# Designing a minibinder against a COQ10 START domain protein

The target is a coenzyme Q-binding protein COQ10 START domain-containing protein from the fungal family Aspergillaceae. The sequence used here may be one domain of it.

Target sequence: MIETQVEIAAPPSKVREVLLDFSKYPEWHVSTFHLLKAKNSTKTLATLIPGDVICCGIDGMKFDAKITENSENLFQWQGPPVAGLVAGLHSFYILSTKDGSATILKQTEEFTGALAFLMGPSLLGRKLVGQYRRFNADLKRRVEELESKDGTAAGAYNT

The binder is a minibinder of 63 residues, starting from this sequence: MLHIKVIVTDKDTGEKRRVYYNVKEDPEIAIWIIETGIKAVKKHGVPFEEAVDLMEFLAYFLN

The site brings together three parts of the target: a stretch from Ile58 to Met61, a loop from Val82 to Val86, and the helices and loops from Ala114 to Gln131. The binder faces it with two helices.

All structures and outcomes here are computed predictions, untested by experiment. Each mutant is made from the best design so far, called the reference, and compared with it. Mutations are always in the binder, and target residues are marked as such.

## Position 61 and its surroundings

In the starting design, Phe61 on the second helix lies against the target's Met61, Met119, Leu124, Lys127 and Leu128. What happens on changing phenylalanine 61 to isoleucine?

The mutation is predicted to weaken binding greatly, and the starting design remains the reference. The mutant cannot be placed on the target with confidence, so its contacts are unknown. Isoleucine is also hydrophobic, which suggests that its shorter, branched shape is a poor substitute for a flat ring here.

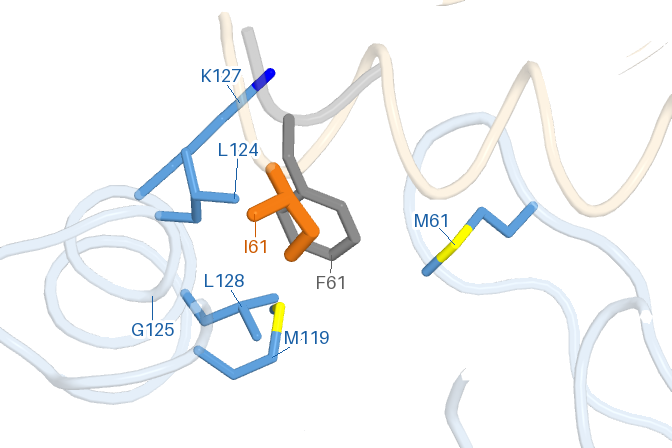
Phenylalanine 61 to isoleucine, with the old side chain in gray, the new one in orange, and target residues including Met61, Met119, Leu124 and Leu128 in blue. In every panel, a dashed line is a polar contact in that particular model; the description keeps to bonds found in a majority of the models.

What about phenylalanine 61 to histidine, together with methionine 55 to phenylalanine and glutamate 56 to asparagine? Phe61 has the contacts just described, while Met55 and Glu56 make no lasting contact with the target.

This mutant is predicted to bind much more tightly and becomes the reference, carrying all three mutations forward. His61 rests on the target's Met119, Leu124 and Leu128 and hydrogen bonds to the backbone of Leu124. Phe55 and Asn56 still have no steady partner. Elsewhere, the binder's Glu25 gains a salt bridge to target Arg126, Trp32 reaches target Phe117, and Ile33 meets target Leu118. The binder may be settling differently on the site, but this comparison cannot say which mutation is responsible.

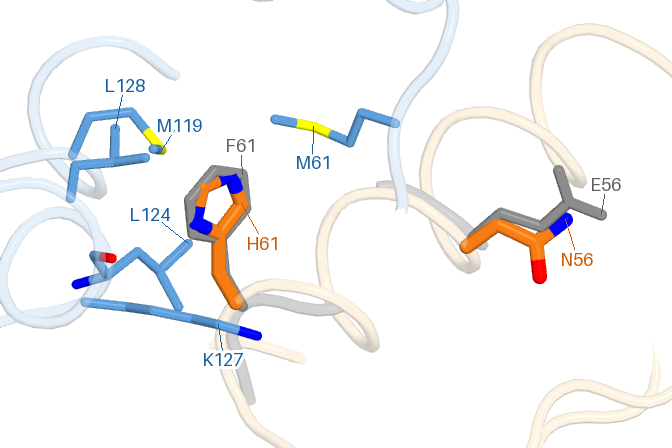
Phenylalanine 61 to histidine and glutamate 56 to asparagine, shown with the target's Met119, Leu124, Lys127 and Leu128.

Near the target's loop, the binder's His44 touches target Leu85 and Glu50 touches target Ala83, while Lys16, on a binder strand, has no regular contact. How does the design respond to histidine 44 to tyrosine, glutamate 50 to aspartate and lysine 16 to glutamate?

The combination is predicted to be harmless but no better, so the reference stays. Tyr44 keeps target Leu85 and adds Ala114, Asp50 keeps target Ala83, and Glu16 makes no steady contact. An added contact does not necessarily improve a design.

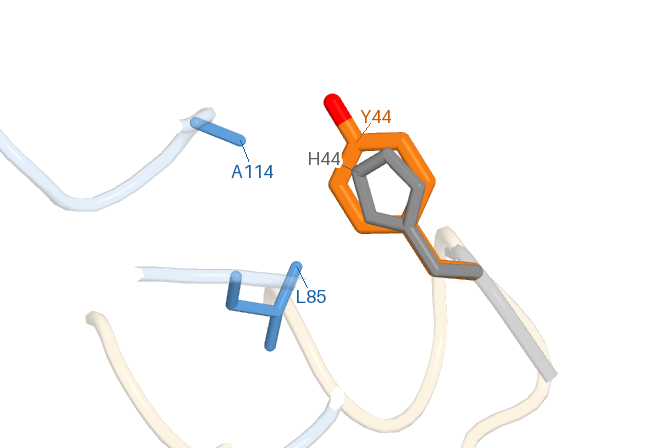
Histidine 44 to tyrosine beside the target's Leu85 and Ala114.

What follows from histidine 61 to glutamate, alanine 40 to leucine and asparagine 63 to isoleucine? His61 sits among the target's Met119, Leu124 and Leu128, Ala40 lies on target Leu85 and Leu115, and Asn63 only grazes target Lys127.

Together they are predicted to diminish binding sharply, and none is kept. Glu61 loses both target Leu128 and the hydrogen bond to the Leu124 backbone. Leu40 adds target Ala114, Ile63 still only grazes Lys127, and the binder's Tyr60 gains a hydrogen bond to the backbone of target Gly60. A negative charge among hydrophobic side chains is a plausible cause, although the other mutations may contribute.

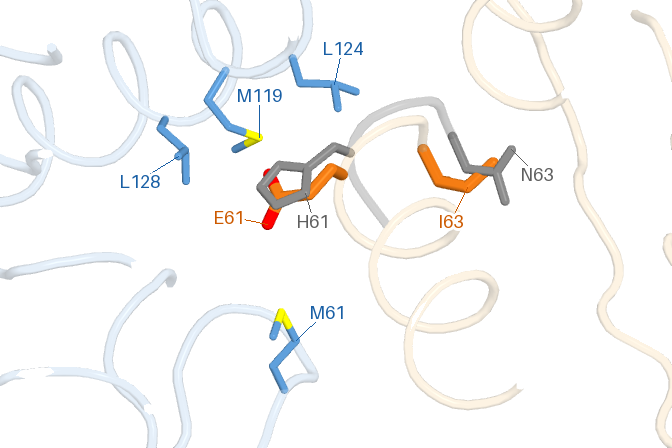
Histidine 61 to glutamate and asparagine 63 to isoleucine, with the target's Met61, Met119, Leu124 and Leu128.

How does histidine 61 to valine fare alone, replacing the ring that touches the target's Met119, Leu124 and Leu128?

It is expected to hurt, and His61 stays. Val61 reaches only target Leu124 and makes no backbone hydrogen bond. Read alongside isoleucine, this suggests that hydrophobicity is not enough and that the position needs a ring's reach and breadth.

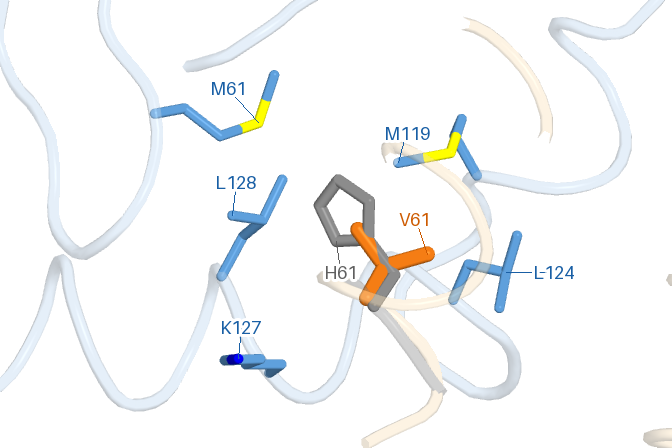
Histidine 61 to valine, shown with the target's Met119, Leu124 and Leu128.

## Along the two helices

Thr36, on the binder's first helix, contacts target Leu118, whereas Lys11 and Arg17 have no steady partner. What comes of threonine 36 to serine, lysine 11 to proline and arginine 17 to lysine?

Predicted binding is about the same, and the reference is retained. Ser36 still contacts target Leu118, and Pro11 and Lys17 remain unengaged. The salt bridge from Glu25 to target Arg126 disappears, as does the contact from Phe57 to target Met61, so neither seems essential.

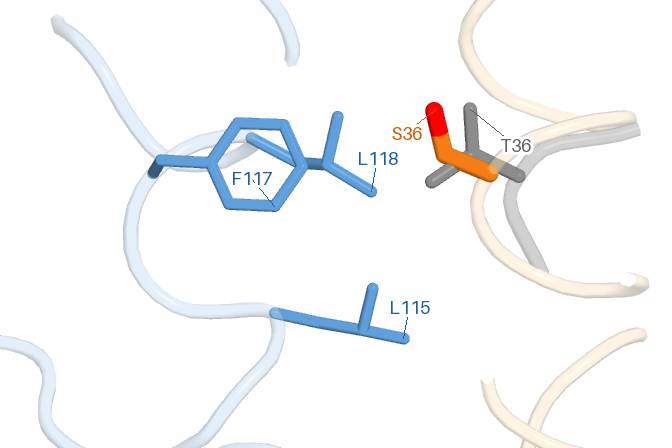
Threonine 36 to serine near the target's Leu115, Phe117 and Leu118.

Now consider leucine 54 to valine, phenylalanine 57 to tyrosine and histidine 61 to tryptophan. Leu54 lies on the target's Val82 and Leu115, Phe57 on its Met61, Val82, Val86 and Met119, and His61 on its Met119, Leu124 and Leu128. What is the net effect?

The set is predicted to be harmless, with no gain to carry forward. Val54 only brushes its target neighbours, Tyr57 keeps the same partners, and Trp61 adds target Lys127 while losing histidine's hydrogen bond. The binder's Tyr60 also loses its backbone hydrogen bond to target Lys127. Gains and losses may cancel, but a larger ring appears to fit at position 61.

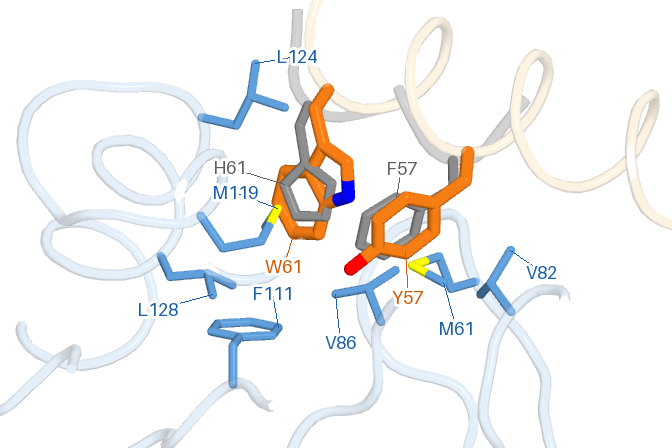
Histidine 61 to tryptophan and phenylalanine 57 to tyrosine, with target residues including Val82, Val86, Met119, Leu124 and Leu128.

The binder's Gly37 makes only glancing contact with target Leu115. What does glycine 37 to leucine do?

This mutant is predicted to bind more weakly and is set aside. Leu37 does press against target Leu115. The binder's Leu58 also reaches target Leu124, and Tyr60 and Asn63 gain hydrogen bonds to target Gly60 and Lys127, respectively. These contacts do not explain the loss, though the added bulk may disturb how the helix sits.

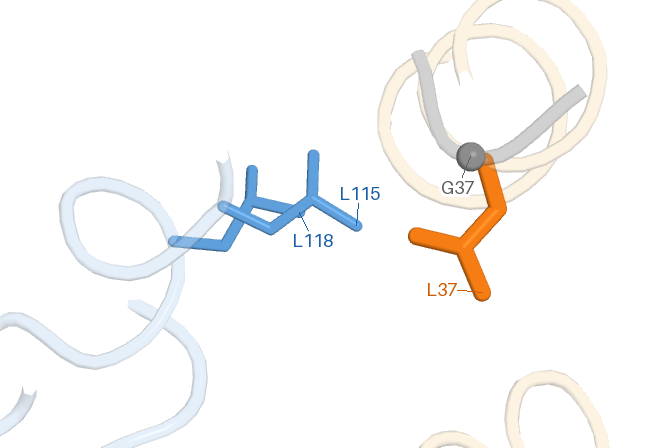
Glycine 37 to leucine beside the target's Leu115 and Leu118.

At the end of the second helix, Leu62 leans on target Leu124. What is the effect of leucine 62 to alanine?

The mutation is predicted to be harmless, and the reference keeps its leucine. Ala62 scarcely reaches target Leu124, so this contact probably contributes little.

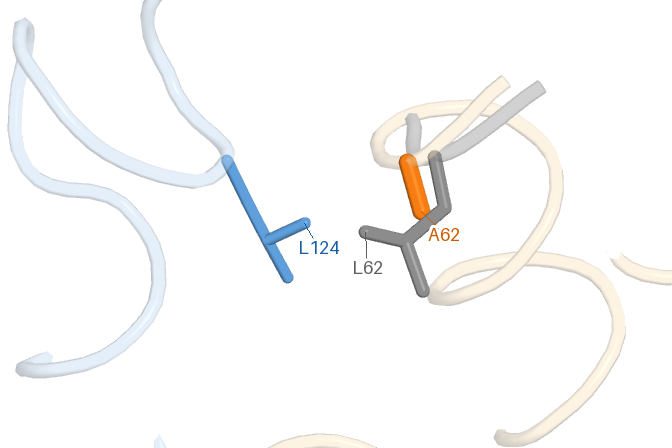
Leucine 62 to alanine next to the target's Leu124.

And what of leucine 54 to glutamate, where the leucine rests against the target's Val82 and Leu115?

It is predicted to be very harmful and is dropped. No reliable bound arrangement emerges. The likely reason is that a carboxylate would have to shed water to sit against hydrophobic groups that cannot balance its charge. Valine, tolerated earlier alongside other mutations, at least keeps the position nonpolar.

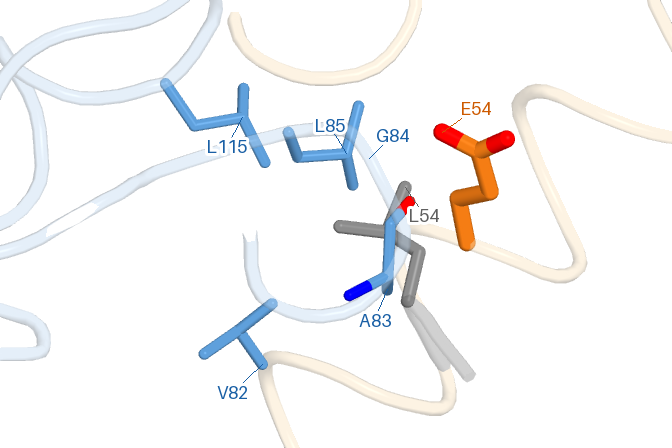
Leucine 54 to glutamate, shown with the target's Val82, Ala83, Leu85 and Leu115.

On the first helix, Trp32 spans the target's Phe117 and Leu118, Thr36 touches Leu118, and Ile31 has no persistent contact. How do tryptophan 32 to tyrosine, threonine 36 to serine and isoleucine 31 to leucine turn out?

They are predicted to weaken binding, leaving the reference in place. Tyr32 keeps target Phe117 but loses Leu118, Ser36 holds its contact, and Leu31 gains none. Since Ser36 was tolerated before, the smaller ring at position 32 is the leading suspect, though Leu31 could affect the binder's own fold.

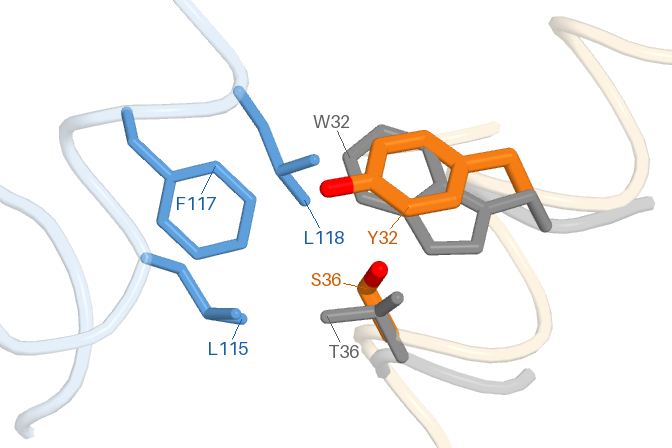
Tryptophan 32 to tyrosine and threonine 36 to serine, with the target's Leu115, Phe117 and Leu118.

What happens with glutamate 25 to tyrosine, phenylalanine 57 to methionine and leucine 62 to phenylalanine? Glu25 pairs with target Arg126, Phe57 contacts the target's Met61, Val82, Val86 and Met119, and Leu62 touches target Leu124.

The trio is expected to hurt and is not adopted. Tyr25 has no steady partner, Met57 retains only the target's two valines, and Phe62 stays on target Leu124. The salt bridge was lost earlier without penalty, which points tentatively to the reduced packing at position 57.

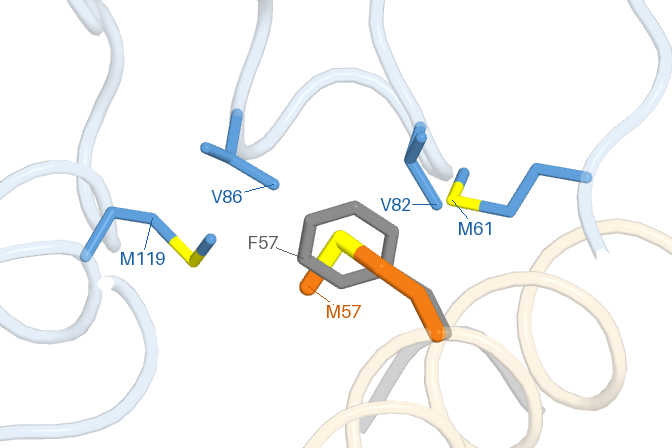
Phenylalanine 57 to methionine among the target's Met61, Val82, Val86 and Met119.

Ala40 contacts the target's Leu85 and Leu115, Leu54 its Val82 and Leu115, and Phe57 its Met61, Val82, Val86 and Met119. What results from alanine 40 to leucine, leucine 54 to phenylalanine and phenylalanine 57 to tyrosine?

The mutant is predicted to bind more weakly, so the reference holds. Leu40 adds target Ala114, Phe54 adds target Ala83 and Leu85, and Tyr57 keeps its partners. The binder's Leu58 also meets target Leu124. Enlarging several neighbours at once may crowd the target's loop, but no single mutation can be blamed.

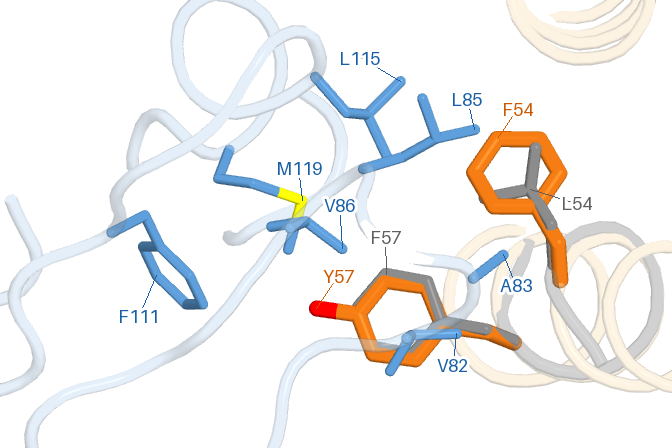
Phenylalanine 57 to tyrosine and leucine 54 to phenylalanine, with target residues including Val82, Leu85, Val86 and Leu115.

## The binder's strand and its aromatic contacts

Asn22 lies on the binder's second strand, without steady target contact. What does asparagine 22 to aspartate bring?

The mutation is predicted to make little difference and is not kept. Asp22 has no partner either, so its charge probably matters little to the interface.

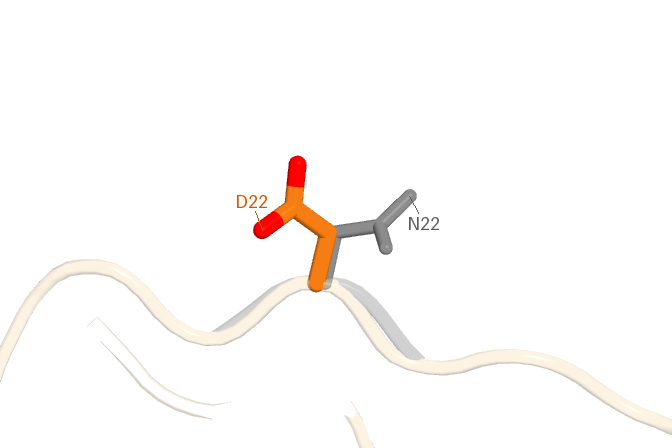
Asparagine 22 to aspartate, with no target residue near enough to be drawn.

How does phenylalanine 57 to tryptophan play out, with the old ring set among the target's Met61, Val82, Val86 and Met119?

It is predicted to diminish binding, and Phe57 stays. Trp57 trades target Met61 for Leu124, and Glu25 loses its salt bridge to target Arg126. Both losses were tolerated before, so the bulkier ring itself may fit poorly. Taken with the methionine and tyrosine mutants, this suggests a space suited to a single six-membered ring.

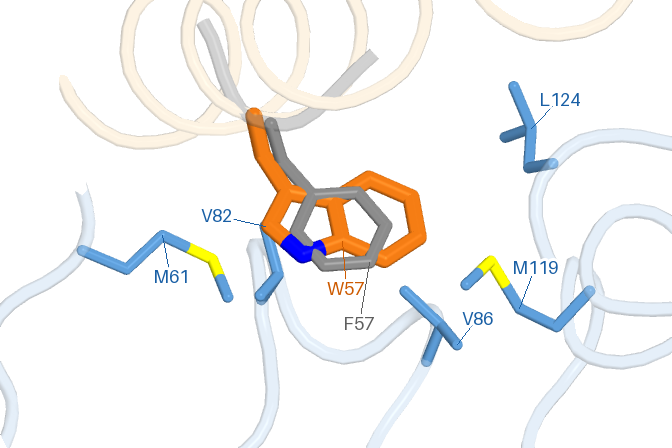
Phenylalanine 57 to tryptophan, shown with the target's Met61, Val82, Val86, Met119 and Leu124.

His61 contacts the target's Met119, Leu124 and Leu128 and hydrogen bonds to the Leu124 backbone. What does histidine 61 to phenylalanine do?

It is predicted to strengthen binding, and this mutant becomes the reference. Phe61 gives up the hydrogen bond, keeps the packing partners and adds target Lys127. A nonpolar ring apparently suits this patch better than a polar one.

The design now differs from the start only by Phe55 and Asn56, so that pair accounts for the large predicted gain over the start. Neither steadily touches the target. They may act by shaping or stabilizing the binder, and their separate roles are unknown.

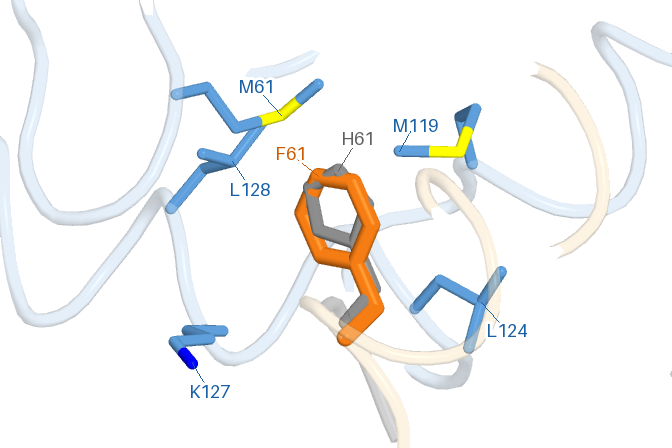
Histidine 61 to phenylalanine, with the target's Met119, Leu124, Lys127 and Leu128.

What about tryptophan 32 to tyrosine, glutamate 50 to phenylalanine and phenylalanine 61 to histidine? Trp32 covers the target's Phe117 and Leu118, Glu50 touches its Ala83, and Phe61 meets its Met119, Leu124, Lys127 and Leu128.

This combination is predicted to weaken binding greatly and is discarded. Tyr32 loses target Leu118, His61 loses target Lys127, and Phe50 still touches only target Ala83. Elsewhere, Ala40 leaves target Leu85 and Tyr60 loses hydrogen bonds to target Asp59 and Lys127, while Asp26 gains a salt bridge to target Arg126. Histidine alone is a step back, and the size of this drop suggests that the other mutations add to it.

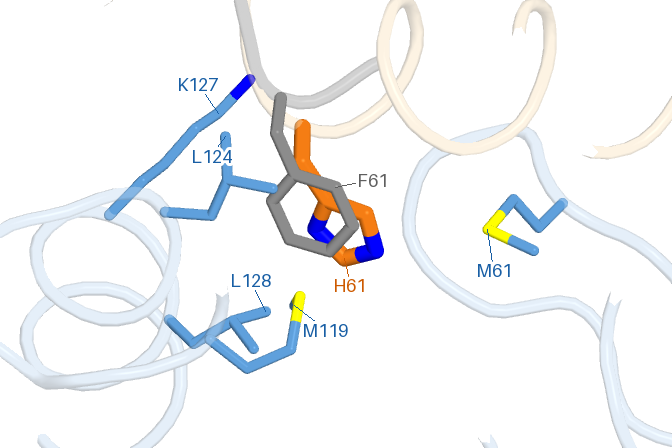
Phenylalanine 61 to histidine near the target's Met119, Leu124, Lys127 and Leu128.

## The whole interface

The best design overall carries methionine 55 to phenylalanine and glutamate 56 to asparagine, with phenylalanine restored at position 61. It is predicted to bind much more tightly than the starting design, and its interface is modelled with confidence.

Final sequence: MLHIKVIVTDKDTGEKRRVYYNVKEDPEIAIWIIETGIKAVKKHGVPFEEAVDLFNFLAYFLN

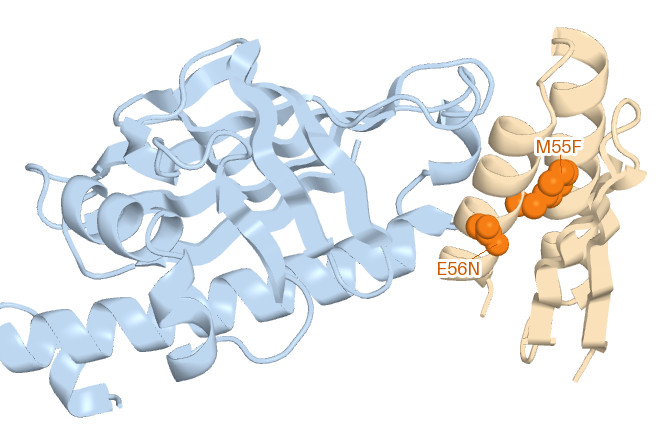
The final complex, with the target in pale blue, the binder in pale orange and the side chains that differ from the start as orange spheres.

## What this target wants from a binder

The predictions favor a largely hydrophobic face centred on the binder's second helix. Position 61 does best with phenylalanine against the target's Met119, Leu124, Lys127 and Leu128. Position 57 suits phenylalanine against target Met61, Val82, Val86 and Met119, and position 54 suits a moderate nonpolar side chain such as leucine against target Val82 and Leu115. Tyr60 supplies hydrogen bonds to target Asp59, Lys127 and Gln131, although it was never mutated. Phe55 and Asn56 are favored as a pair despite lacking steady target contacts.

On the first helix, the predictions favor glycine at position 37 and, less certainly, tryptophan at 32 over the target's Phe117 and Leu118 and alanine at 40. Binder positions 36, 44, 50 and 62 appear to tolerate the modest substitutions tried, and the salt bridge to target Arg126 looks optional.

They argue against negative charge at position 54 and probably 61, valine or isoleucine at 61, tryptophan at 57, and bulk added near the target's Leu85 and Leu115 simply to make more contacts.